Designing a minibinder for a Bacillus zinc ribbon protein

The target was a TFIIB-type zinc ribbon-containing protein from Bacillus, possibly a single domain of it. Its binding site was mostly helical, with nonpolar side chains set among polar and charged ones.

Target sequence: MKTCPYCGSRVENIDHSRYHCEFCSMHIPSDLVKEDCVRISVIYRESALKKDLEKTTPELMLFPTVDLLFLLKEARTVRSDTTDEIRKLKKKNQNTKSAYFKENYDALNKEYTFVTKKMYVIENILKTRLGYIPPRLDKNFFDKYLKNVKNKTKNFEKMIDFSRYKEQNINT

Starting minibinder, 65 residues: MKILFEYEKYGAIIFEDDDGKRFLSTITPNGQRWSMEIAPFWLSEIDLDDDEKNEKFVNEFMGLP

Predicted starting complex, target first:
Amino acid sequence: MKTCPYCGSRVENIDHSRYHCEFCSMHIPSDLVKEDCVRISVIYRESALKKDLEKTTPELMLFPTVDLLFLLKEARTVRSDTTDEIRKLKKKNQNTKSAYFKENYDALNKEYTFVTKKMYVIENILKTRLGYIPPRLDKNFFDKYLKNVKNKTKNFEKMIDFSRYKEQNINT
Amino acid sequence: MKILFEYEKYGAIIFEDDDGKRFLSTITPNGQRWSMEIAPFWLSEIDLDDDEKNEKFVNEFMGLP
């Protein structure tokens, strides 16, 4: 049985070289397709994921859902670290009018703004795919997400609060 | 739904829903219509009467110079 290398869901052949994973909403080259819910190892390297934050919005839309989740975690970390660096800069520099302070502050603020915009893009792509934006991307979240994917079923219903959506016409 | 701005590149539309929320909608690389609410920190970069500003916003959002 042909399955998605990222989520383990069944995939459908669309042509001689590609399959479609409905769960990830993506096309997968035939040479990456796995069998029996076997998945590729998700190898996380900080430098490679930071580089992916520079991808354009159309390029990010082609990323597998699991890769977007890891990239969002990286982006949230970069933003938090940048915020901490701004606090440290202000605490150590009583003269906020110095050229040293201004140059460093402007660079950090640019980084904060850039990563905030990228976070928003990635979050909204994920919202479209998952029906929600994960509030925390900690070890427990990824353990649960990857376990659900491994169980060979489409577990997107458990990742989306369907009770709210099943009652949608009551509150109009 | 009220269309506020159209831009042929990316099939881009800026529209306002019935609650006054503003969205950017585009055609994705695989041909699907996708929509995203415009965050408050971007709203100052849009001006209904300034097509060049709105085009700049769309291009910057898409990450293409």
């Amino acid at each position: 049985m042909k399955t998605c290398p990222y989520c383990g869901s069944r995939v459908e052949n669309i042509d001689h070289s590609r399959y479609h994973c409905e769960f990830c909403s993506m096309h997968i080259p035939s040479d990456l397709v796995k069998e029996d819910c076997v998945r590729i190892s998700v190898i996380y390297r900080e430098s490679a994921l930071k580089k992916d934050l520079e991808k354009t919005t159309p390029e990010l839309m082609l990323f597998p859902t699991v890769d977007l989740l890891f990239l969002l975690k990286e982006a949230r970390t970069v933003r938090s670290d940048t915020t901490d660096e701004i606090r440290k800069l202000k605490k150590k520099n009583q003269n906020t009018k110095s050229a040293y302070f201004k140059e460093n502050y402007d660079a950090l603020n640019k980084e904060y703004t850039f990563v905030t915009k990228k976070m928003y893009v990635i979050e909204n792509i994920l919202k479209t795919r998952l029906g929600y934006i994960p509030p925390r991307l900690d070890k427990n979240f990824f353990d649960k997400y990857l376990k659900n994917v491994k169980n060979k079923t489409k577990n997107f219903e458990k990742m989306i609060d369907f009770s709210r959506y099943k009652e949608q016409n009551i509150n109009t | 739904m009220k269309i506020l701005f159209e831009y042929e590149k990316y099939g881009a539309i800026i529209f306002e829903d019935d609650d006054g929320k503003r969205f950017l909608s585009t055609i994705t690389p695989n041909g699907q219509r996708w929509s995203m609410e415009i965050a408050p920190f971007w709203l100052s970069e849009i001006d209904l009467d300034d097509d060049e500003k709105n085009e700049k916003f769309v291009n910057e959002f898409m990450g293409l110079p």

The site brought together two main stretches of the target, E54 to L62 and F114 to T128. All structures and binding outcomes here were estimated by computation, and none was measured. Each variant was made from the best design so far and compared with it.

1. The bottom line on M36S was poorer predicted binding. On the binder's fourth strand, M36 had rested against target Y120 and N124. Serine left no reliable model of the complex, plausibly because its short, polar side chain could not cover that surface. M36 stayed.

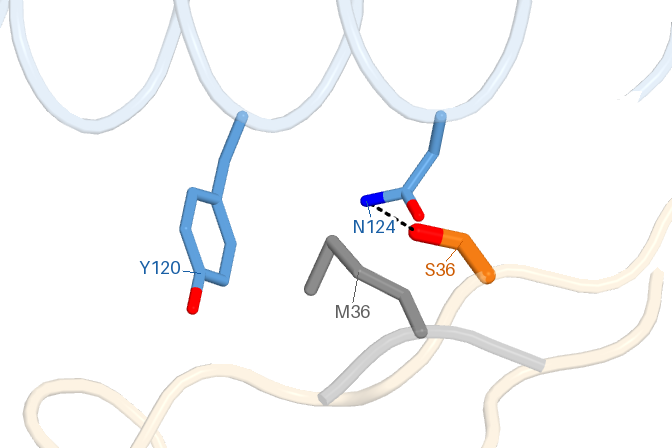
M36S beside target Y120 and N124, with the old side chain gray, the new one orange and target residues blue. Each close-up shows one of several predicted models, with close polar atoms joined by dashes; some don't hold up in repeat predictions, and the text doesn't count them.

2. The F41L variant was predicted to underperform the best design so far. F41, in the binder's first helix, had lain against target T116, K117 and Y120. With leucine the binder's placement became uncertain, suggesting that the ring's size or shape mattered beyond its nonpolar character. F41 was kept.

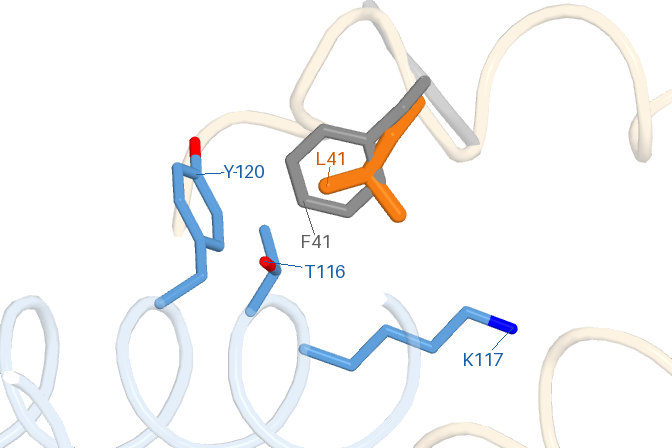
F41L laid onto the earlier pose, with target T116, K117 and Y120.

3. The verdict on L64E was essentially unchanged predicted binding. Leucine and glutamate alike only grazed target T56 from this binder loop, so there was apparently little to lose, and the new charge found no partner. The replacement was not kept.

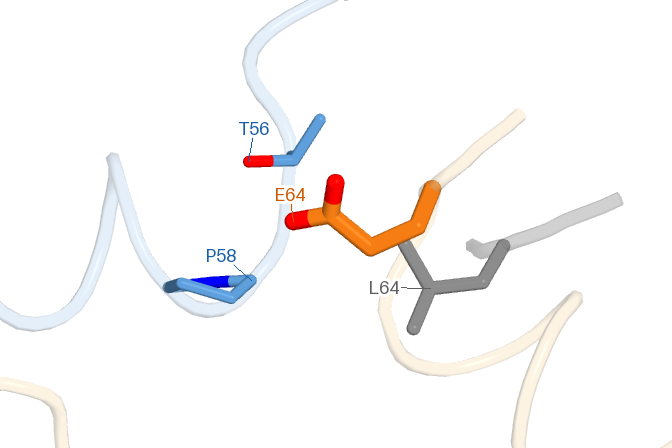
L64E near target T56 and P58.

4. For A39E, the bottom line was little effect on predicted binding. The new loop glutamate kept alanine's contact with target Y120 and added a hydrogen bond to it. Other gains included a salt bridge from binder E60 to target K117, but binder F41 and F61 lost some packing. These changes may have cancelled out, and A39 stayed.

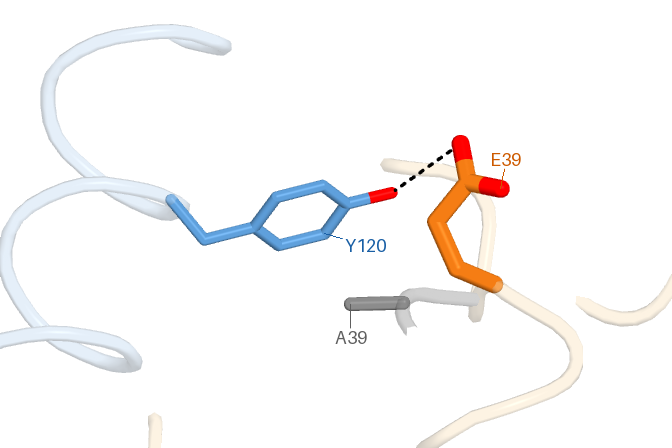
A39E beside target Y120.

5. The N30M variant's predicted binding paralleled that of the best design so far. The loop asparagine had no stable partner, whereas methionine reached target M26. Next door, however, binder P29 lost contact with target L62, perhaps offsetting the gain. N30 was retained.

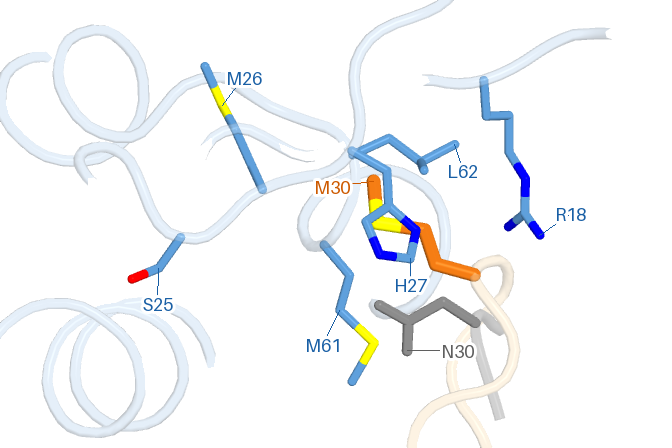
N30M with nearby target residues, including M26, H27 and L62.

6. The verdict on E37D was reduced predicted binding. E37, on the binder's fourth strand, had hydrogen-bonded to target Y120 through its backbone, and aspartate gave no dependable pose. A backbone contact does not explain a side-chain preference, though aspartate's lower tendency to form strands might. E37 stayed.

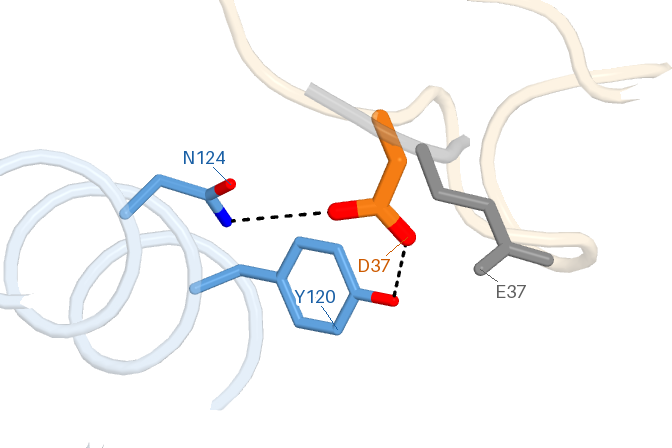
E37D near target Y120 and N124.

7. M36F came down to poorer predicted binding. With a ring replacing the methionine that met target Y120 and N124, the binder could not be placed with confidence. Since serine had also fared worse, the position seemed to need a particular shape as well as nonpolar bulk. The variant was dropped.

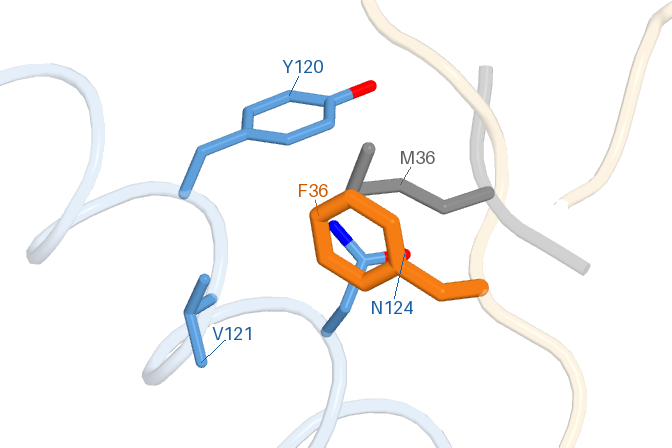
M36F among target Y120, V121 and N124.

8. The M36W variant fell far short of the best design so far in predicted binding. Tryptophan brought still more bulk to the position facing target Y120 and N124, and no convincing complex emerged. Methionine, which stayed, probably fitted because it is slender and flexible.

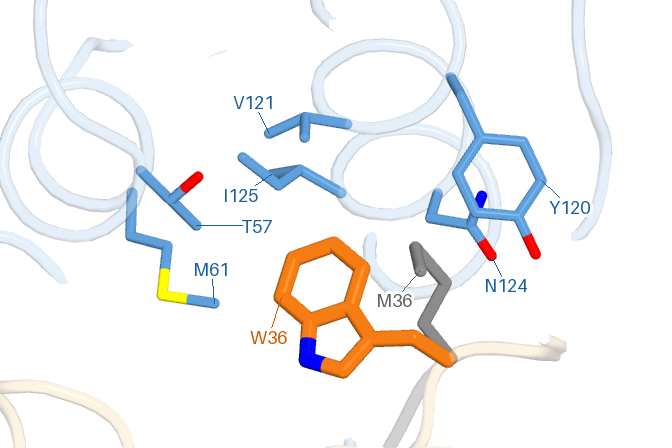
M36W with target T57, M61, Y120, V121, N124 and I125.

9. The verdict on M62S was weaker predicted binding. In the binder's second helix, M62 had nestled against target T57 and P58 and formed a backbone-to-backbone hydrogen bond with T57. Serine could in principle keep that bond, yet the pose became unreliable, pointing to a need for side-chain packing. Serine was not adopted.

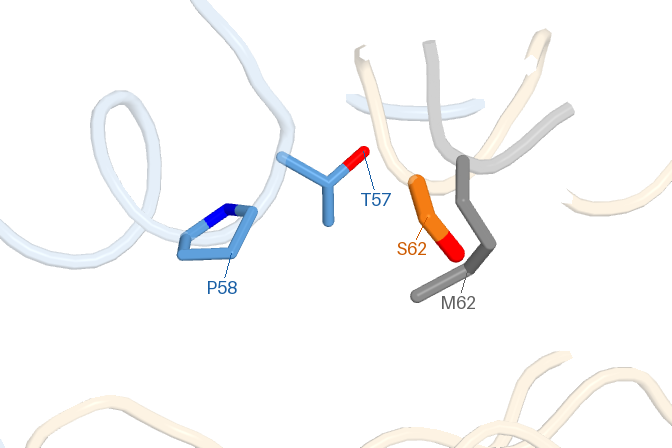
M62S beside target T57 and P58.

10. The bottom line on M62F was greatly improved predicted binding. Phenylalanine kept the backbone bond and packing with target T57, though not the contact with P58, and the binder shifted. Binder M36 now reached target V121, binder W42 met target T116, and binder E60 formed a salt bridge with target K117. In exchange, binder F41 lost its packing against target Y120, as did binder F61 against target T57. The rigid ring may have seated the whole interface more favorably. This became the best design so far.

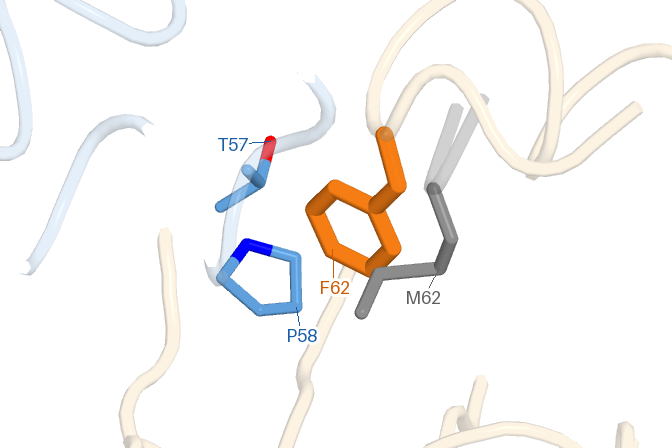
M62F beside target T57 and P58.

11. The R33L variant was predicted to underperform that new design by a wide margin. Neither side chain at this fourth-strand position made lasting contact with the target, but the binder moved. Despite gains elsewhere, binder M36, W42 and F61 lost their packing with target V121, T116 and K117, respectively. The effect was presumably indirect, and R33 stayed.

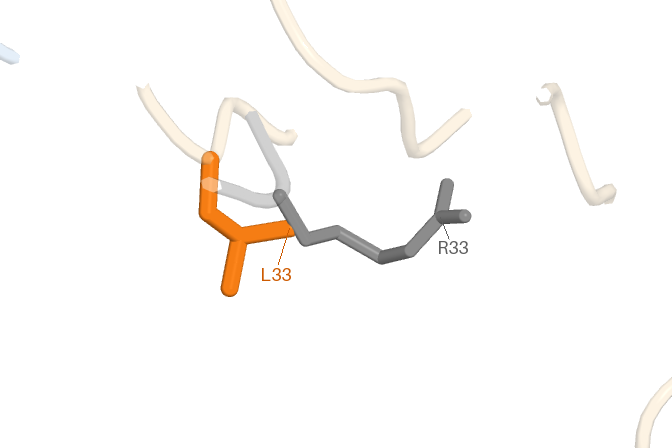
R33L with the old binder laid onto the new pose and no target residue close enough to draw.

12. The verdict on T26V was sharply reduced predicted binding. On the binder's third strand, threonine had only brushed target T57, and valine only brushed target M61. The pose shifted, however, losing the same three contacts as with R33L while binder F41 and F61 gained others. Valine is about the size of threonine but lacks its hydroxyl, which may have helped maintain the binder's geometry. T26 was kept.

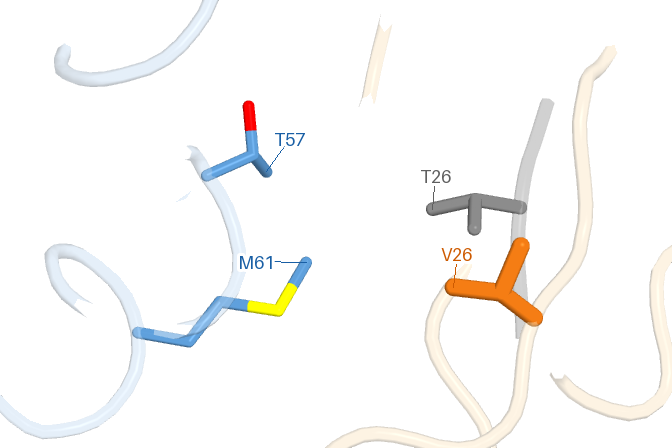
T26V near target T57 and M61.

13. For L64R, the bottom line was improved predicted binding. Leucine by now rested against target T56, and arginine preserved that contact while adding a salt bridge to target E59. Binder Y10 also gained contact with target T56, binder P65 met target E54, and the backbone of binder G63 hydrogen-bonded to target K118. The benefit could have come from the charge pair or from a better-settled loop. L64R was carried forward alongside M62F.

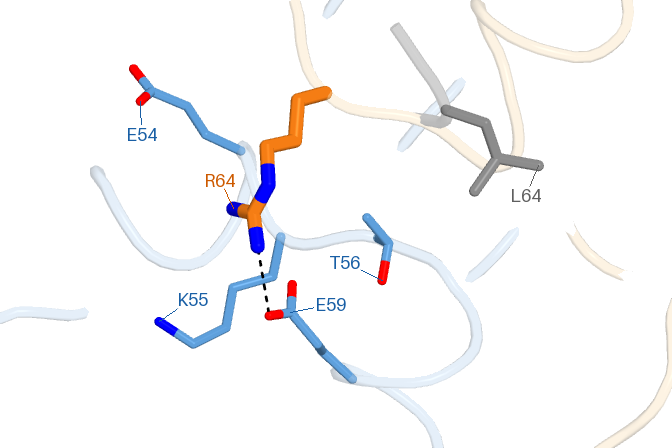
L64R with target E54, K55, T56 and E59, the old binder laid onto the new pose.

14. The R64N variant roughly matched the best design so far in predicted binding. Asparagine stayed against target T56 but gave up the salt bridge to target E59. That suggested the bridge was dispensable and the surrounding loop contacts mattered more. Polarity alone was an unlikely explanation, since glutamate had not helped in the starting design. R64 remained.

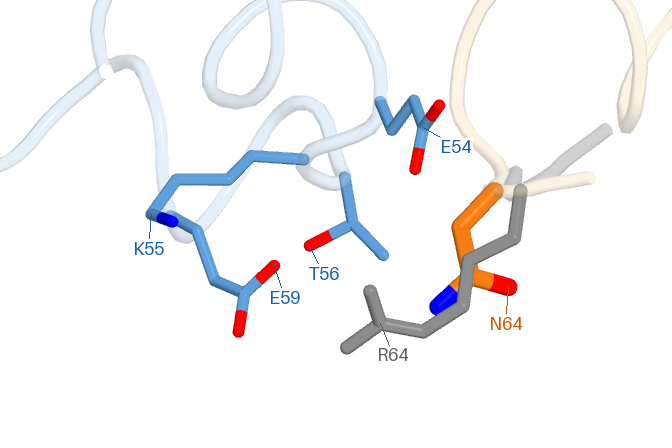
R64N with target E54, K55, T56 and E59.

15. The verdict on P29F was little change in predicted binding. The loop proline had covered target P58, M61 and L62, and phenylalanine traded M61 for E59. Binder W34 gained contact with target T57, and binder A39 a backbone hydrogen bond to target Y120, without a clear net benefit. The patch seemed to accept either nonpolar ring, and P29 stayed.

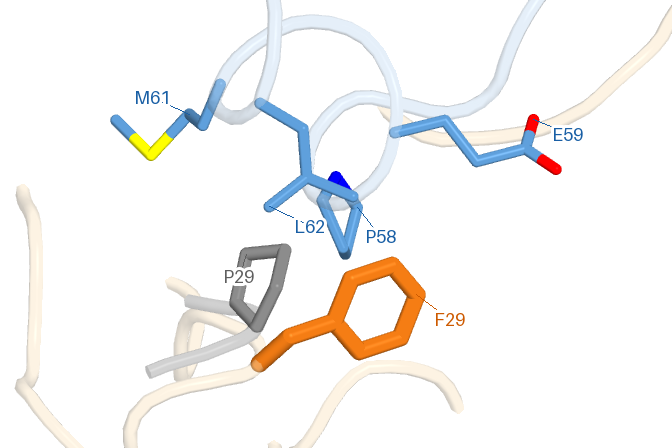
P29F against target P58, E59, M61 and L62.

16. F62S came down to much poorer predicted binding. Without the ring that had leaned on target T57, the binder had no trustworthy placement. This echoed M62S and strengthened the inference that the position needed a substantial nonpolar side chain. F62 was retained.

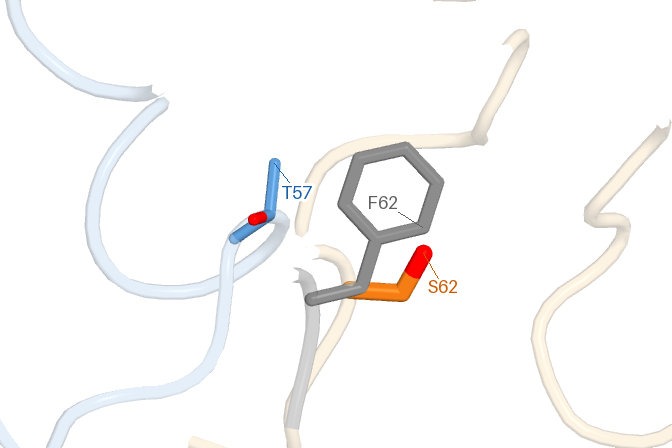
F62S laid onto the earlier pose, with target T57.

17. The N30Y variant's predicted binding was on a par with that of the best design so far. Tyrosine turned asparagine's glancing contact with target H27 into fuller packing. As with methionine at this loop position, the added contact appeared to contribute little, so N30 stayed.

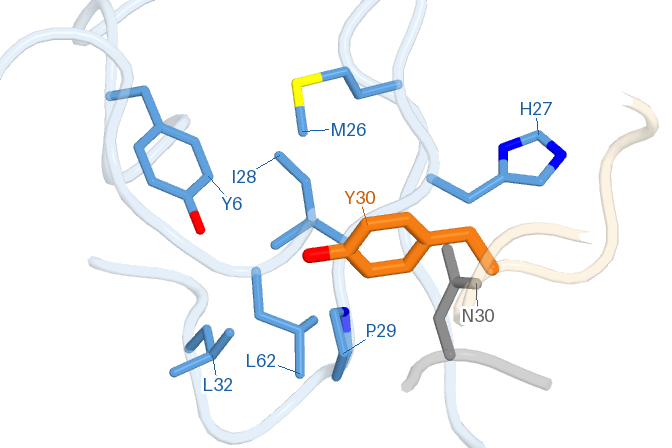
N30Y with nearby target residues, including M26, H27 and L62.

18. The verdict on Q32E was essentially unchanged predicted binding. Neither glutamine nor glutamate engaged the target consistently from this spot on the fourth strand, which probably explained why the added charge was tolerated. Q32 was kept.

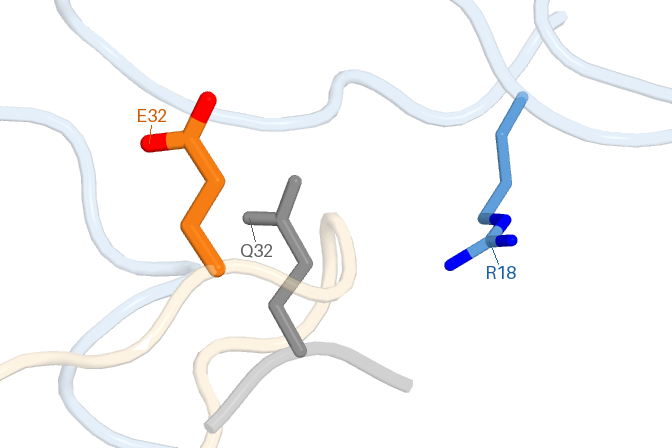
Q32E near target R18.

The best design overall was M62F+L64R. Its predicted binding was far better than that of the starting design, and its interface was modelled with confidence.

Final sequence: MKILFEYEKYGAIIFEDDDGKRFLSTITPNGQRWSMEIAPFWLSEIDLDDDEKNEKFVNEFFGRP

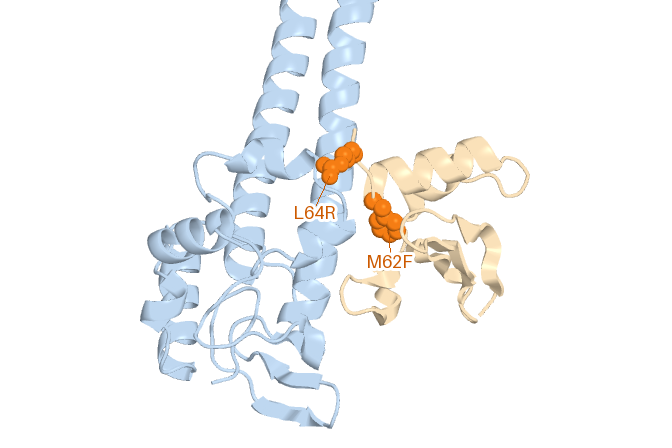
The final complex, with the target pale blue, the binder pale orange and the M62F+L64R side chains as orange spheres.

Taken together, the predictions favored a binder that laid nonpolar side chains across both stretches of the site. Binder Y10, T28, P29 and F62 covered the stretch around target T57 to L62, while binder M36, W42 and F61 gathered around target Y120. Binder W34 spanned the two, from target M61 to T128. Binder E45 and E60 paired their negative charges with target K117, and the backbones of binder E37 and F61 to G63 supplied hydrogen bonds. Several of these positions were never varied, so their roles rested on modelled contacts alone.

Among the binder positions tested, the predictions favored an aromatic ring at 62, flexible methionine at 36, phenylalanine over leucine at 41, glutamate over aspartate at 37, and arginine or asparagine at 64. They argued against serine at 36 or 62, bulky rings at 36, and the nonpolar replacements T26V and R33L, even though those two positions had little direct contact with the target. New contacts from positions 29, 30 and 39 brought no clear predicted gain.